Minibinder substitutions against a Cetobacterium NYN domain-containing protein

The target is an NYN domain-containing protein from Cetobacterium.

Target sequence: MERVLVVLDYFNFQEGIIKKYGEFNYNFFLEYLSNLEEGRKLIDAYGYIKLDYYDENTKMEEINIIEANGFLIKRKINYSREDIENNFYETSIIIEILKTVKELNIEIVVFLTRNTIYYPLFKYLRDIGIRVEIASIENFENEKLNGISQGIISVDEFLMEKEV

Starting binder sequence: SLLERLIRELARELNMEDVELARAEPDYWMFMARVRGEPARIRIVVLRRDGDLDAYVFVFRDSGLKIYHFRMDRSGRLRRLPPGPVR

The two are predicted to dock like this:
């Protein structure tokens, strides 16, 4: 059984969801991903939220909802404006994913993101033999990430299957 | 407490065996256990809804992810709900 990690860069991915669909059932999507192909098992699902110092109450409610959808929020760190401008949030995610794939013997990473900054991570994971897949939203794709991904999971198809 | 009752009754409803607590916060619980003879990681997220407790349960096993939704009212009565959108 191939070992799968799901990674959600929440606000980045959610922006595309809101623009096209308005809402999204992350818990059902996790279940869909866990049953997508035989010979895979979902090991865990990680959520990442970019918190800033001045919006804690609003973001804490969102954290609770994302956790209730099945994601482990790995870093509840408040980022200064300078930290955000220097991409401390994203680079911390990259480092943690590299550590996690080793620690949990992950063989497939499914990314829920639209942020091109992760392109070097995608390339490196491929280079070390980890399959990289991306959840993609029609008309809101990241073409560069899609082009290096070894699998594309259609959010649109998921939503059509749920409704049928 | 109502919360402690919720967690105990959930462990019973899920038939959790050999339970090891990994993390406990009022709204977030993680266990290692055996469920139907299979090693499992169990995540329970508790939200308060109009005085009731909503529990969203995620059971990670080699056989796949299983999702549950339970609600405990103020009197401590637990019922299982169909899984649904979390808002």
């Amino acid at each position: 059984m191939e070992r799968v990690l799901v990674v959600l860069d929440y606000f980045n991915f959610q922006e595309g969801i809101i623009k096209k669909y308005g809402e999204f059932n992350y818990n059902f999507f996790l279940e869909y991903l866990s049953n997508l192909e035989e010979g895979r098992k979902l090991i865990d699902a990680y959520g990442y939220i970019k918190l800033d110092y001045y919006d804690e109450n609003t973001k804490m409610e969102e954290i609770n909802i994302i956790e209730a959808n099945g994601f482990l929020i790995k870093r509840k760190i408040n980022y200064s404006r300078e930290d955000i401008e220097n991409n401390f949030y994203e680079t911390s995610i990259i480092i943690e994913i590299l550590k996690t794939v080793k620690e949990l013997n992950i063989e497939i990473v499914v990314f829920l993101t639209r942020n091109t900054i992760y392109y070097p991570l995608f390339k490196y994971l491929r280079d070390i033999g980890i399959r990289v897949e991306i959840a993609s939203i029609e008309n809101f794709e990241n073409e560069k990430l899609n082009g290096i991904s070894q699998g594309i999971i259609s959010v649109d198809e998921f939503l059509m299957e749920k409704e049928v | 407490s109502l919360l402690e009752r919720l967690i105990r009754e959930l462990a019973r409803e899920l038939n959790m065996e050999d339970v090891e607590l990994a993390r406990a916060e009022p709204d977030y619980w993680m266990f290692m256990a055996r469920v139907r003879g299979e090693p499992a990681r169990i995540r329970i997220v508790v939200l308060r809804r109009d005085g009731d407790l909503d529990a969203y349960v995620f059971v990670f096993r080699d056989s796949g992810l299983k999702i549950y939704h339970f609600r405990m009212d103020r009197s401590g009565r637990l019922r299982r709900l169909p899984p649904g959108p979390v808002r």

All structures and effects described here come from computational assessment of a modelled interface, and none is measured.

Round 1 makes the substitution Leu65Pro, and one would expect this variant to bind far more weakly than the starting design. Leu65 sits on the binder's fifth strand, against target Leu30 and Leu42. With proline there, the model cannot place the binder reliably. Proline lacks both the reach of leucine and a backbone NH, so it probably removes a hydrophobic contact while also disturbing the strand. Leu65 stays.

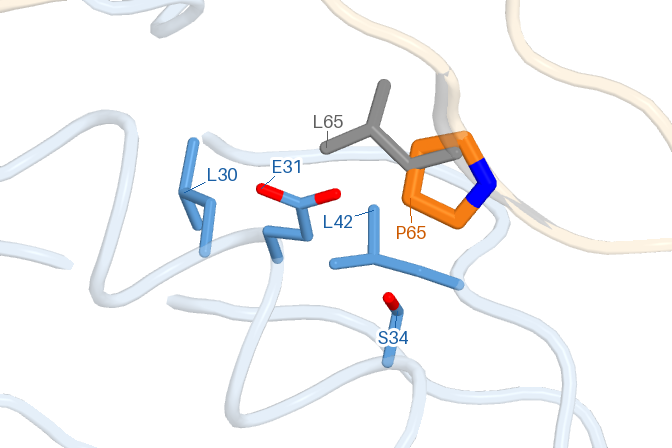
Leu65Pro near target Leu30, Glu31, Ser34 and Leu42, with the old side chain in gray, the new one in orange and target residues in blue. Each close-up shows one of several predicted models, with close polar atoms joined by dashes; a bond that most other predictions lack is treated as absent in the text.

Round 2 evaluates Val45Trp, and the predicted binding is much weaker. Val45, on the third strand, rests against Glu67 and Ala68 of a target helix. Tryptophan keeps these contacts and adds a hydrogen bond to the Glu67 backbone. Elsewhere, binder Tyr28 loses Glu67 and binder Phe58 reaches target Asn27. The large ring may crowd a space that suits valine, and it is not kept.

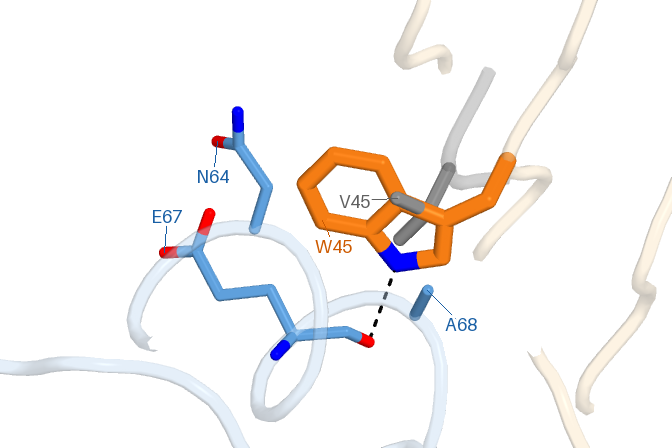
Val45Trp beside target Asn64, Glu67 and Ala68.

For Asp62Ser, in round 3, the computed effect on binding is about flat. Asp62 lies in a binder loop and forms a salt bridge with target Lys41. Serine only grazes that lysine and the target's Met1 and Arg40. The salt bridge therefore appears dispensable, but removing it brings no advantage, so Asp62 remains.

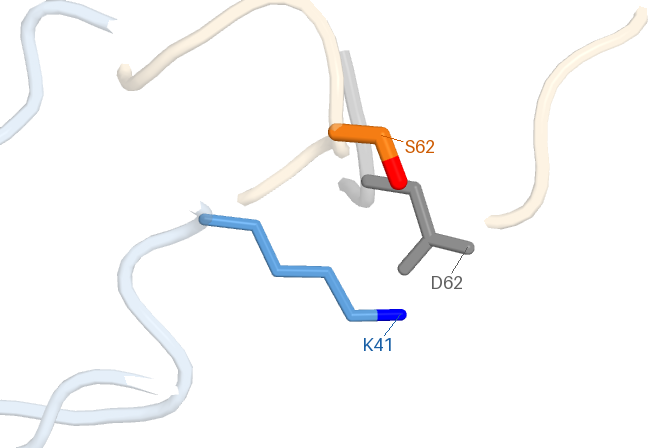
Asp62Ser beside target Lys41.

Round 4 tries Ile67Lys, which one would expect to loosen binding. Ile67, on the fifth strand, lies against the polar target residues Asn27 and Glu31. Lysine hydrogen bonds to Asn27, forms a salt bridge with Glu31 and touches target Phe28, while binder Leu65 loses target Leu42. These pairings look favorable, but may not repay the cost of confining a long, charged side chain. The starting design remains the working design.

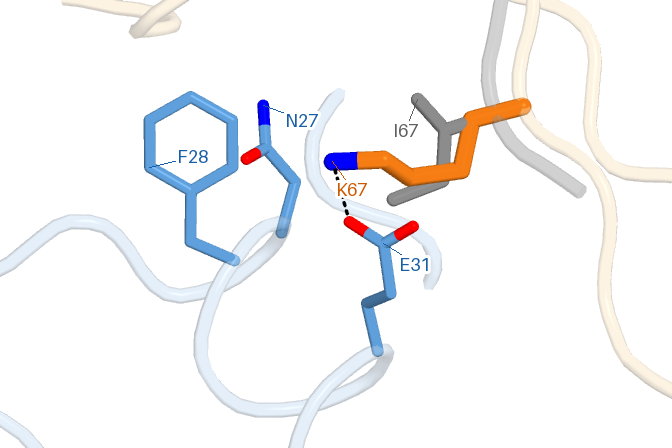
Ile67Lys among target Asn27, Phe28 and Glu31.

Round 5 evaluates Asp62Arg, and this binder is predicted to bind far more weakly. The aspartate's salt bridge to target Lys41 is given up, and the model finds no dependable arrangement of the complex. Since serine is tolerated here, the missing bridge is an unlikely explanation. More plausibly, a bulky positive side chain is unwelcome near the target's Lys41 and Arg3. The substitution is dropped.

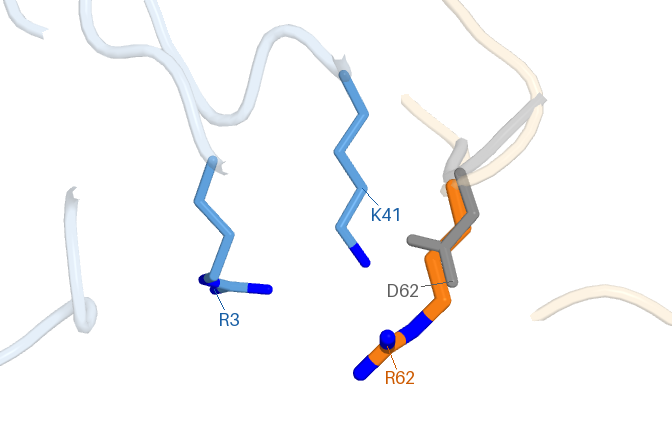
Asp62Arg near target Arg3 and Lys41, with the variant laid onto the earlier design's pose.

In round 6, Ile67Gln has a positive computed effect on binding. Where isoleucine simply rests against target Asn27 and Glu31, glutamine hydrogen bonds to both the side chain and the backbone of Asn27. Binder Leu65 loses target Leu42, as it does with lysine, so that loss cannot account for the difference between the two. A neutral amide able to reach the backbone seems to suit this polar patch. Gln67 enters the working design.

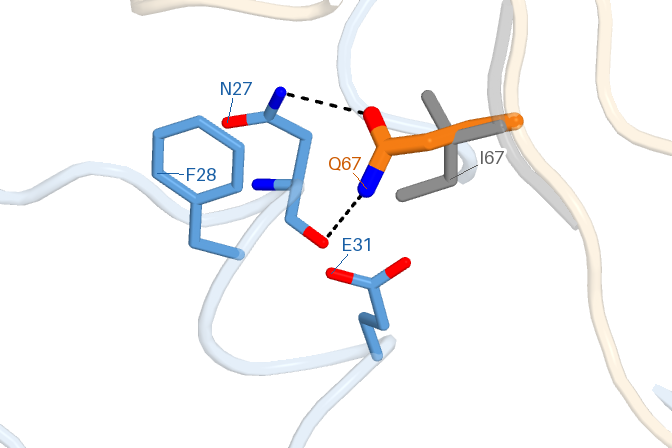
Ile67Gln among target Asn27, Phe28 and Glu31.

Round 7 introduces Val45Gln, and weaker binding than the working design is expected. Valine touches target Glu67 and Ala68, whereas glutamine keeps only Glu67. Binder Tyr28 also loses Glu67, and binder Gln67 loses its bond to the Asn27 side chain. Gains elsewhere, including a salt bridge from binder Asp27 to target Lys76, do not compensate. Together with the tryptophan result, this suggests that a compact hydrophobic residue fits best, and Val45 stays.

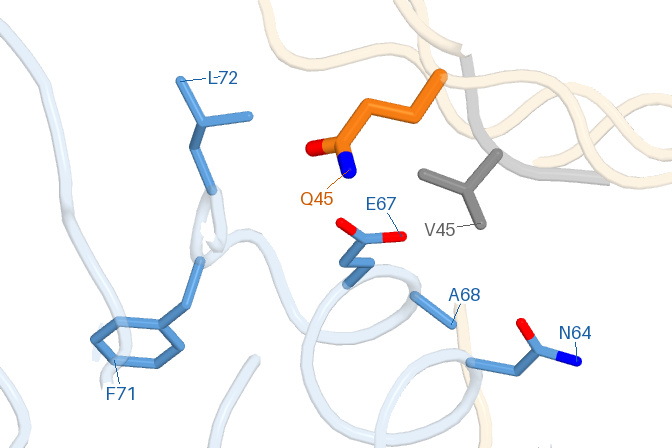
Val45Gln with target Asn64, Glu67, Ala68, Phe71 and Leu72.

Round 8 evaluates Arg87Pro, and the variant binds more weakly in the prediction. Arg87, the binder's last residue, forms a salt bridge with target Glu23 and a hydrogen bond with target Asn25. Proline makes neither and just brushes target Ile65, while binder Met30 gains contact with target Leu72. The cost could come from the lost polar contacts or from stiffening the tail, and this round cannot separate them. Arg87 is retained.

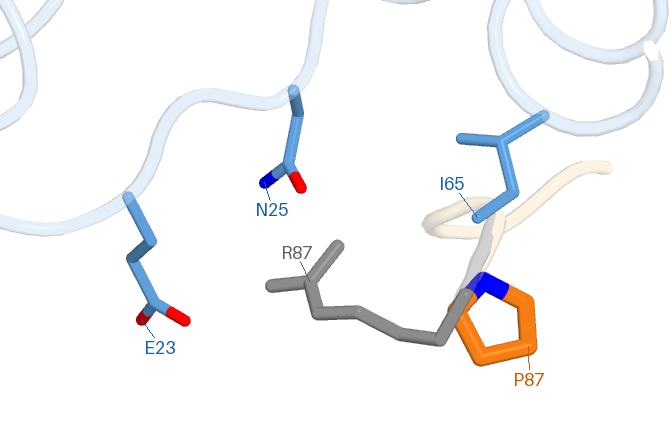
Arg87Pro near target Glu23, Asn25 and Ile65.

The computed outcome of Gln67Arg, in round 9, is strongly negative for binding. Arginine gives up glutamine's hydrogen bonds to target Asn27, instead lying against Asn27 and Phe28 and forming a salt bridge with Glu31. Both positive residues tried here pair with Glu31, and both fare poorly. Bonding an amide to Asn27 appears to matter more than matching the nearby charge, and Gln67 stays.

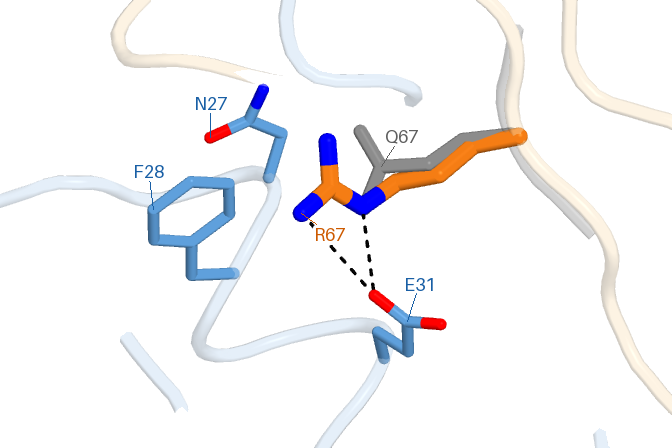
Gln67Arg among target Asn27, Phe28 and Glu31.

Round 10 makes Phe58Tyr, which one would expect to bind about as tightly as the working design. Phe58, on the fourth strand, covers target Asn27, Ala68, Asn69 and Gly70. Tyrosine preserves these contacts and hydrogen bonds to the Ala68 backbone, while binder Gln67 gains a bond to target Glu31. The added bonds may merely offset the cost of taking polar groups out of water. The working design is unchanged.

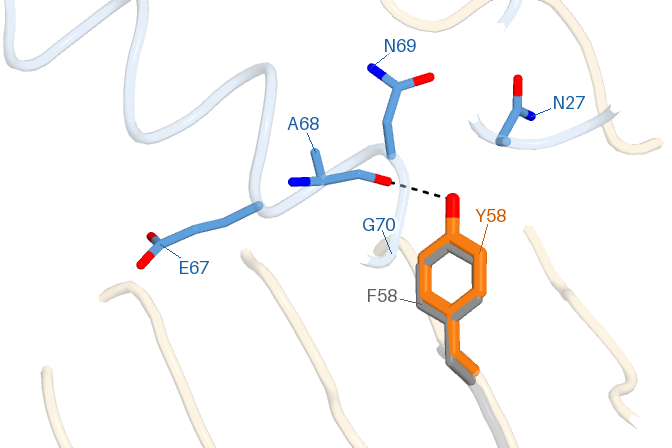
Phe58Tyr with target Asn27, Glu67, Ala68, Asn69 and Gly70.

Round 11 evaluates Phe58Trp, and stronger binding is predicted. Tryptophan keeps phenylalanine's contacts with target Asn27, Asn69 and Gly70, hydrogen bonds to the Ala68 backbone and extends to target Leu30. Binder Val86 gains Asn27, and binder Arg43 trades its bond to the Gly70 backbone for contact with target Leu72. Tyrosine also bonds to Ala68, so that bond alone does not explain the gain, though the geometry of a ring NH donor may help. Trp58 is carried forward.

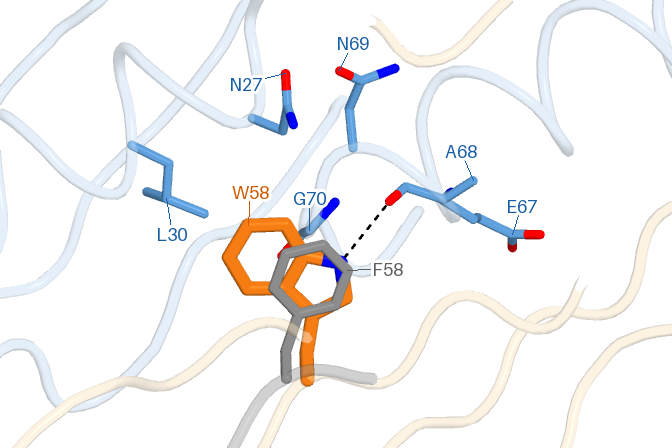
Phe58Trp with target Asn27, Leu30, Glu67, Ala68, Asn69 and Gly70.

For Asp27Tyr, in round 12, computed binding is essentially level. This binder loop residue has only a glancing contact with target Asn64, and tyrosine makes no lasting contact with the target. The position seems too peripheral for the extra aromatic surface to count. Asp27 remains.

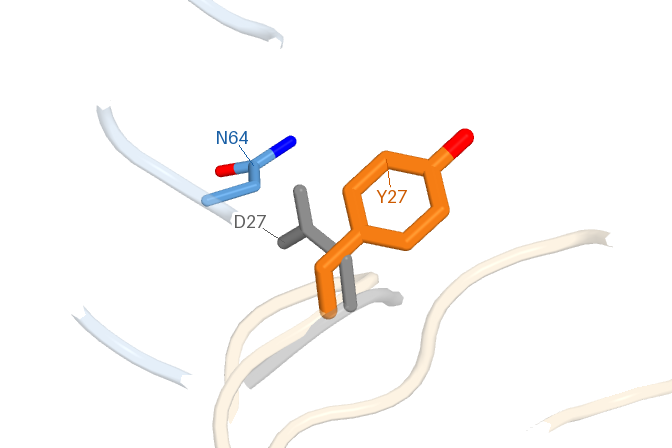
Asp27Tyr near target Asn64.

Round 13 tries Pro83Phe, and the variant is expected to bind much less tightly. Pro83, in the binder's C-terminal loop, skims target Phe28. Phenylalanine presses against Asn27 and Phe28, and binder Pro85 also meets Phe28, but binder Gln67 loses its hydrogen bonds to the side chain and backbone of Asn27. The ring likely intrudes on that polar pairing, and removing proline may also loosen the loop. Pro83 stays.

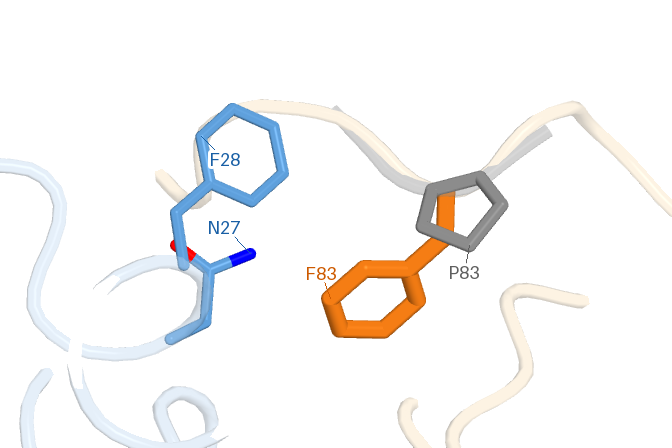
Pro83Phe beside target Asn27 and Phe28.

Round 14 evaluates Pro39Asn, and this binder is modelled as binding more strongly. Pro39, in the loop before the third strand, has no persistent target contact. Asn39 forms a hydrogen bond through its backbone to target Lys41, so the benefit may come from replacing proline's constrained backbone, which has no NH, more than from the asparagine side chain.

Other contacts shift too. Binder Arg23 gains a salt bridge with target Glu67. Binder Tyr28 exchanges its packing against Glu67 and Leu72 for a hydrogen bond to Glu67 and contact with target Asn64, and Trp58 loses target Leu30. Any of these could contribute. Asn39 joins the working design.

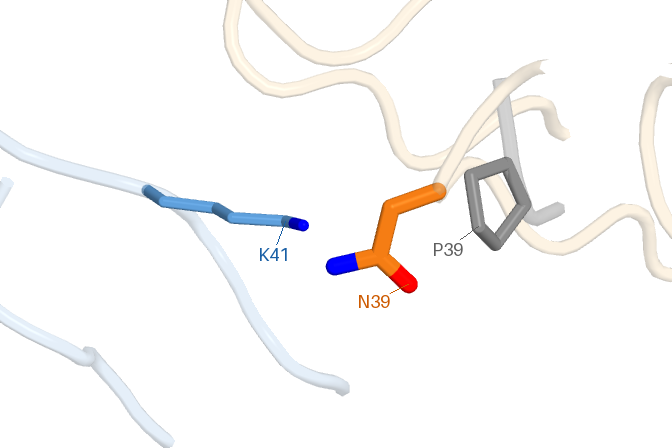
Pro39Asn beside target Lys41.

In round 15, the computed effect of Trp58His is roughly neutral. Histidine retains tryptophan's bond to the target's Ala68 backbone and its contacts with Asn69 and Gly70, but does not reach Asn27. Binder Leu65 loses target Ser34, Gln67 loses its bond to the Asn27 side chain, and Pro85 gains target Phe28. That a smaller ring does as well suggests that a ring NH, which both residues can offer, matters more than bulk. Trp58 is kept.

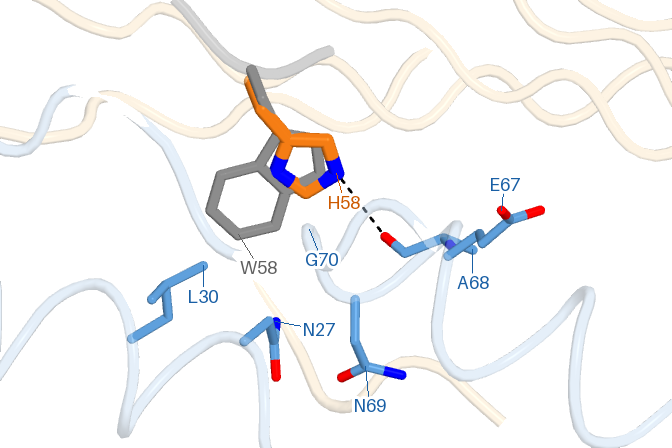
Trp58His with target Asn27, Leu30, Glu67, Ala68, Asn69 and Gly70.

Round 16 makes Arg87Gln, and one would expect much the same binding. Arg87 now contributes just its salt bridge with target Glu23, and glutamine gives this up for a faint contact with target Ile65. The bridge thus seems optional. Proline's earlier penalty may reflect its rigidity, or the bond to target Asn25 that arginine makes in that earlier design. Arg87 stays.

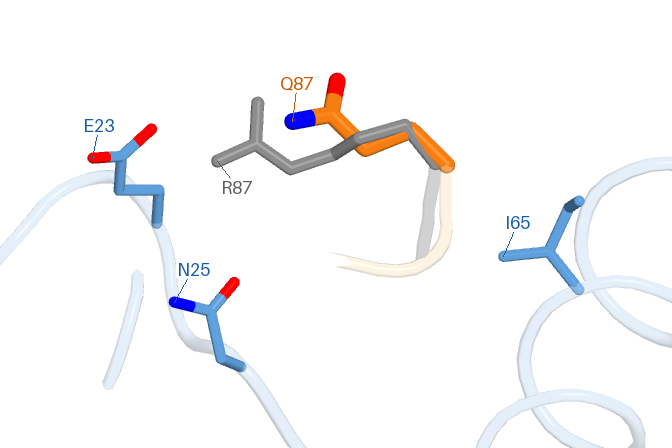
Arg87Gln near target Glu23, Asn25 and Ile65.

Round 17 evaluates Tyr28Gln, with predicted binding about equal to that of the working design. Tyr28, on the second strand, touches target Asn64 and hydrogen bonds to target Glu67. Glutamine does both and adds a bond to Asn64, which binder Leu47 now also touches. The aromatic ring appears unnecessary when another polar side chain can reach the same partners. Tyr28 remains.

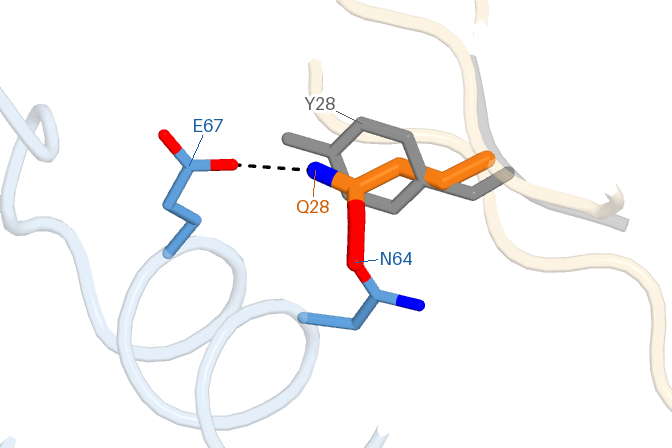
Tyr28Gln beside target Asn64 and Glu67.

The best design overall carries Ile67Gln, Phe58Trp and Pro39Asn. It is predicted to bind far better than the starting design, and its interface is modelled with confidence.

Final binder sequence: SLLERLIRELARELNMEDVELARAEPDYWMFMARVRGENARIRIVVLRRDGDLDAYVWVFRDSGLKQYHFRMDRSGRLRRLPPGPVR

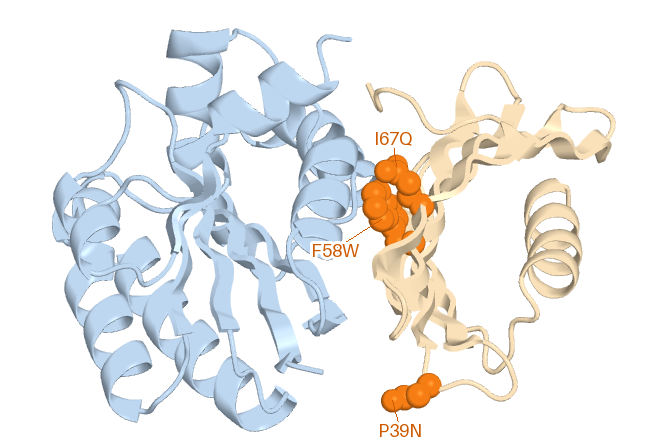
The final complex, with the target in pale blue, the binder in pale orange and the side chains that differ from the start as orange spheres.

Against this target, the predictions favor a binder sheet that combines close-fitting side chains with hydrogen bonds to the target's backbone. Binder position 67 does best with glutamine, whose neutral amide engages target Asn27 and, in the final model, Glu31. Position 58 favors tryptophan or histidine, lying over target Asn69 and Gly70 and bonding to the Ala68 backbone. Position 39 favors asparagine over proline, with its backbone bonding to target Lys41. Compact valine suits position 45, against target Glu67 and Ala68, and leucine suits position 65, against target Leu30, Ser34 and Leu42, although only proline is compared with it.

In the final model, binder Arg41 and Arg43 also pair with target Asp44 and bond to the target backbone, but neither is varied, so their importance is untested. There is more freedom at binder positions 27, 28, 62 and 87, which each accept a neutral polar replacement with little predicted change.

The predictions argue against proline at binder positions 65 and 87, tryptophan or glutamine at 45, arginine at 62, lysine or arginine at 67, and a bulky ring at 83. An added salt bridge or a larger contact surface is no assurance of better predicted binding, especially when it displaces the hydrogen bonds to target Asn27.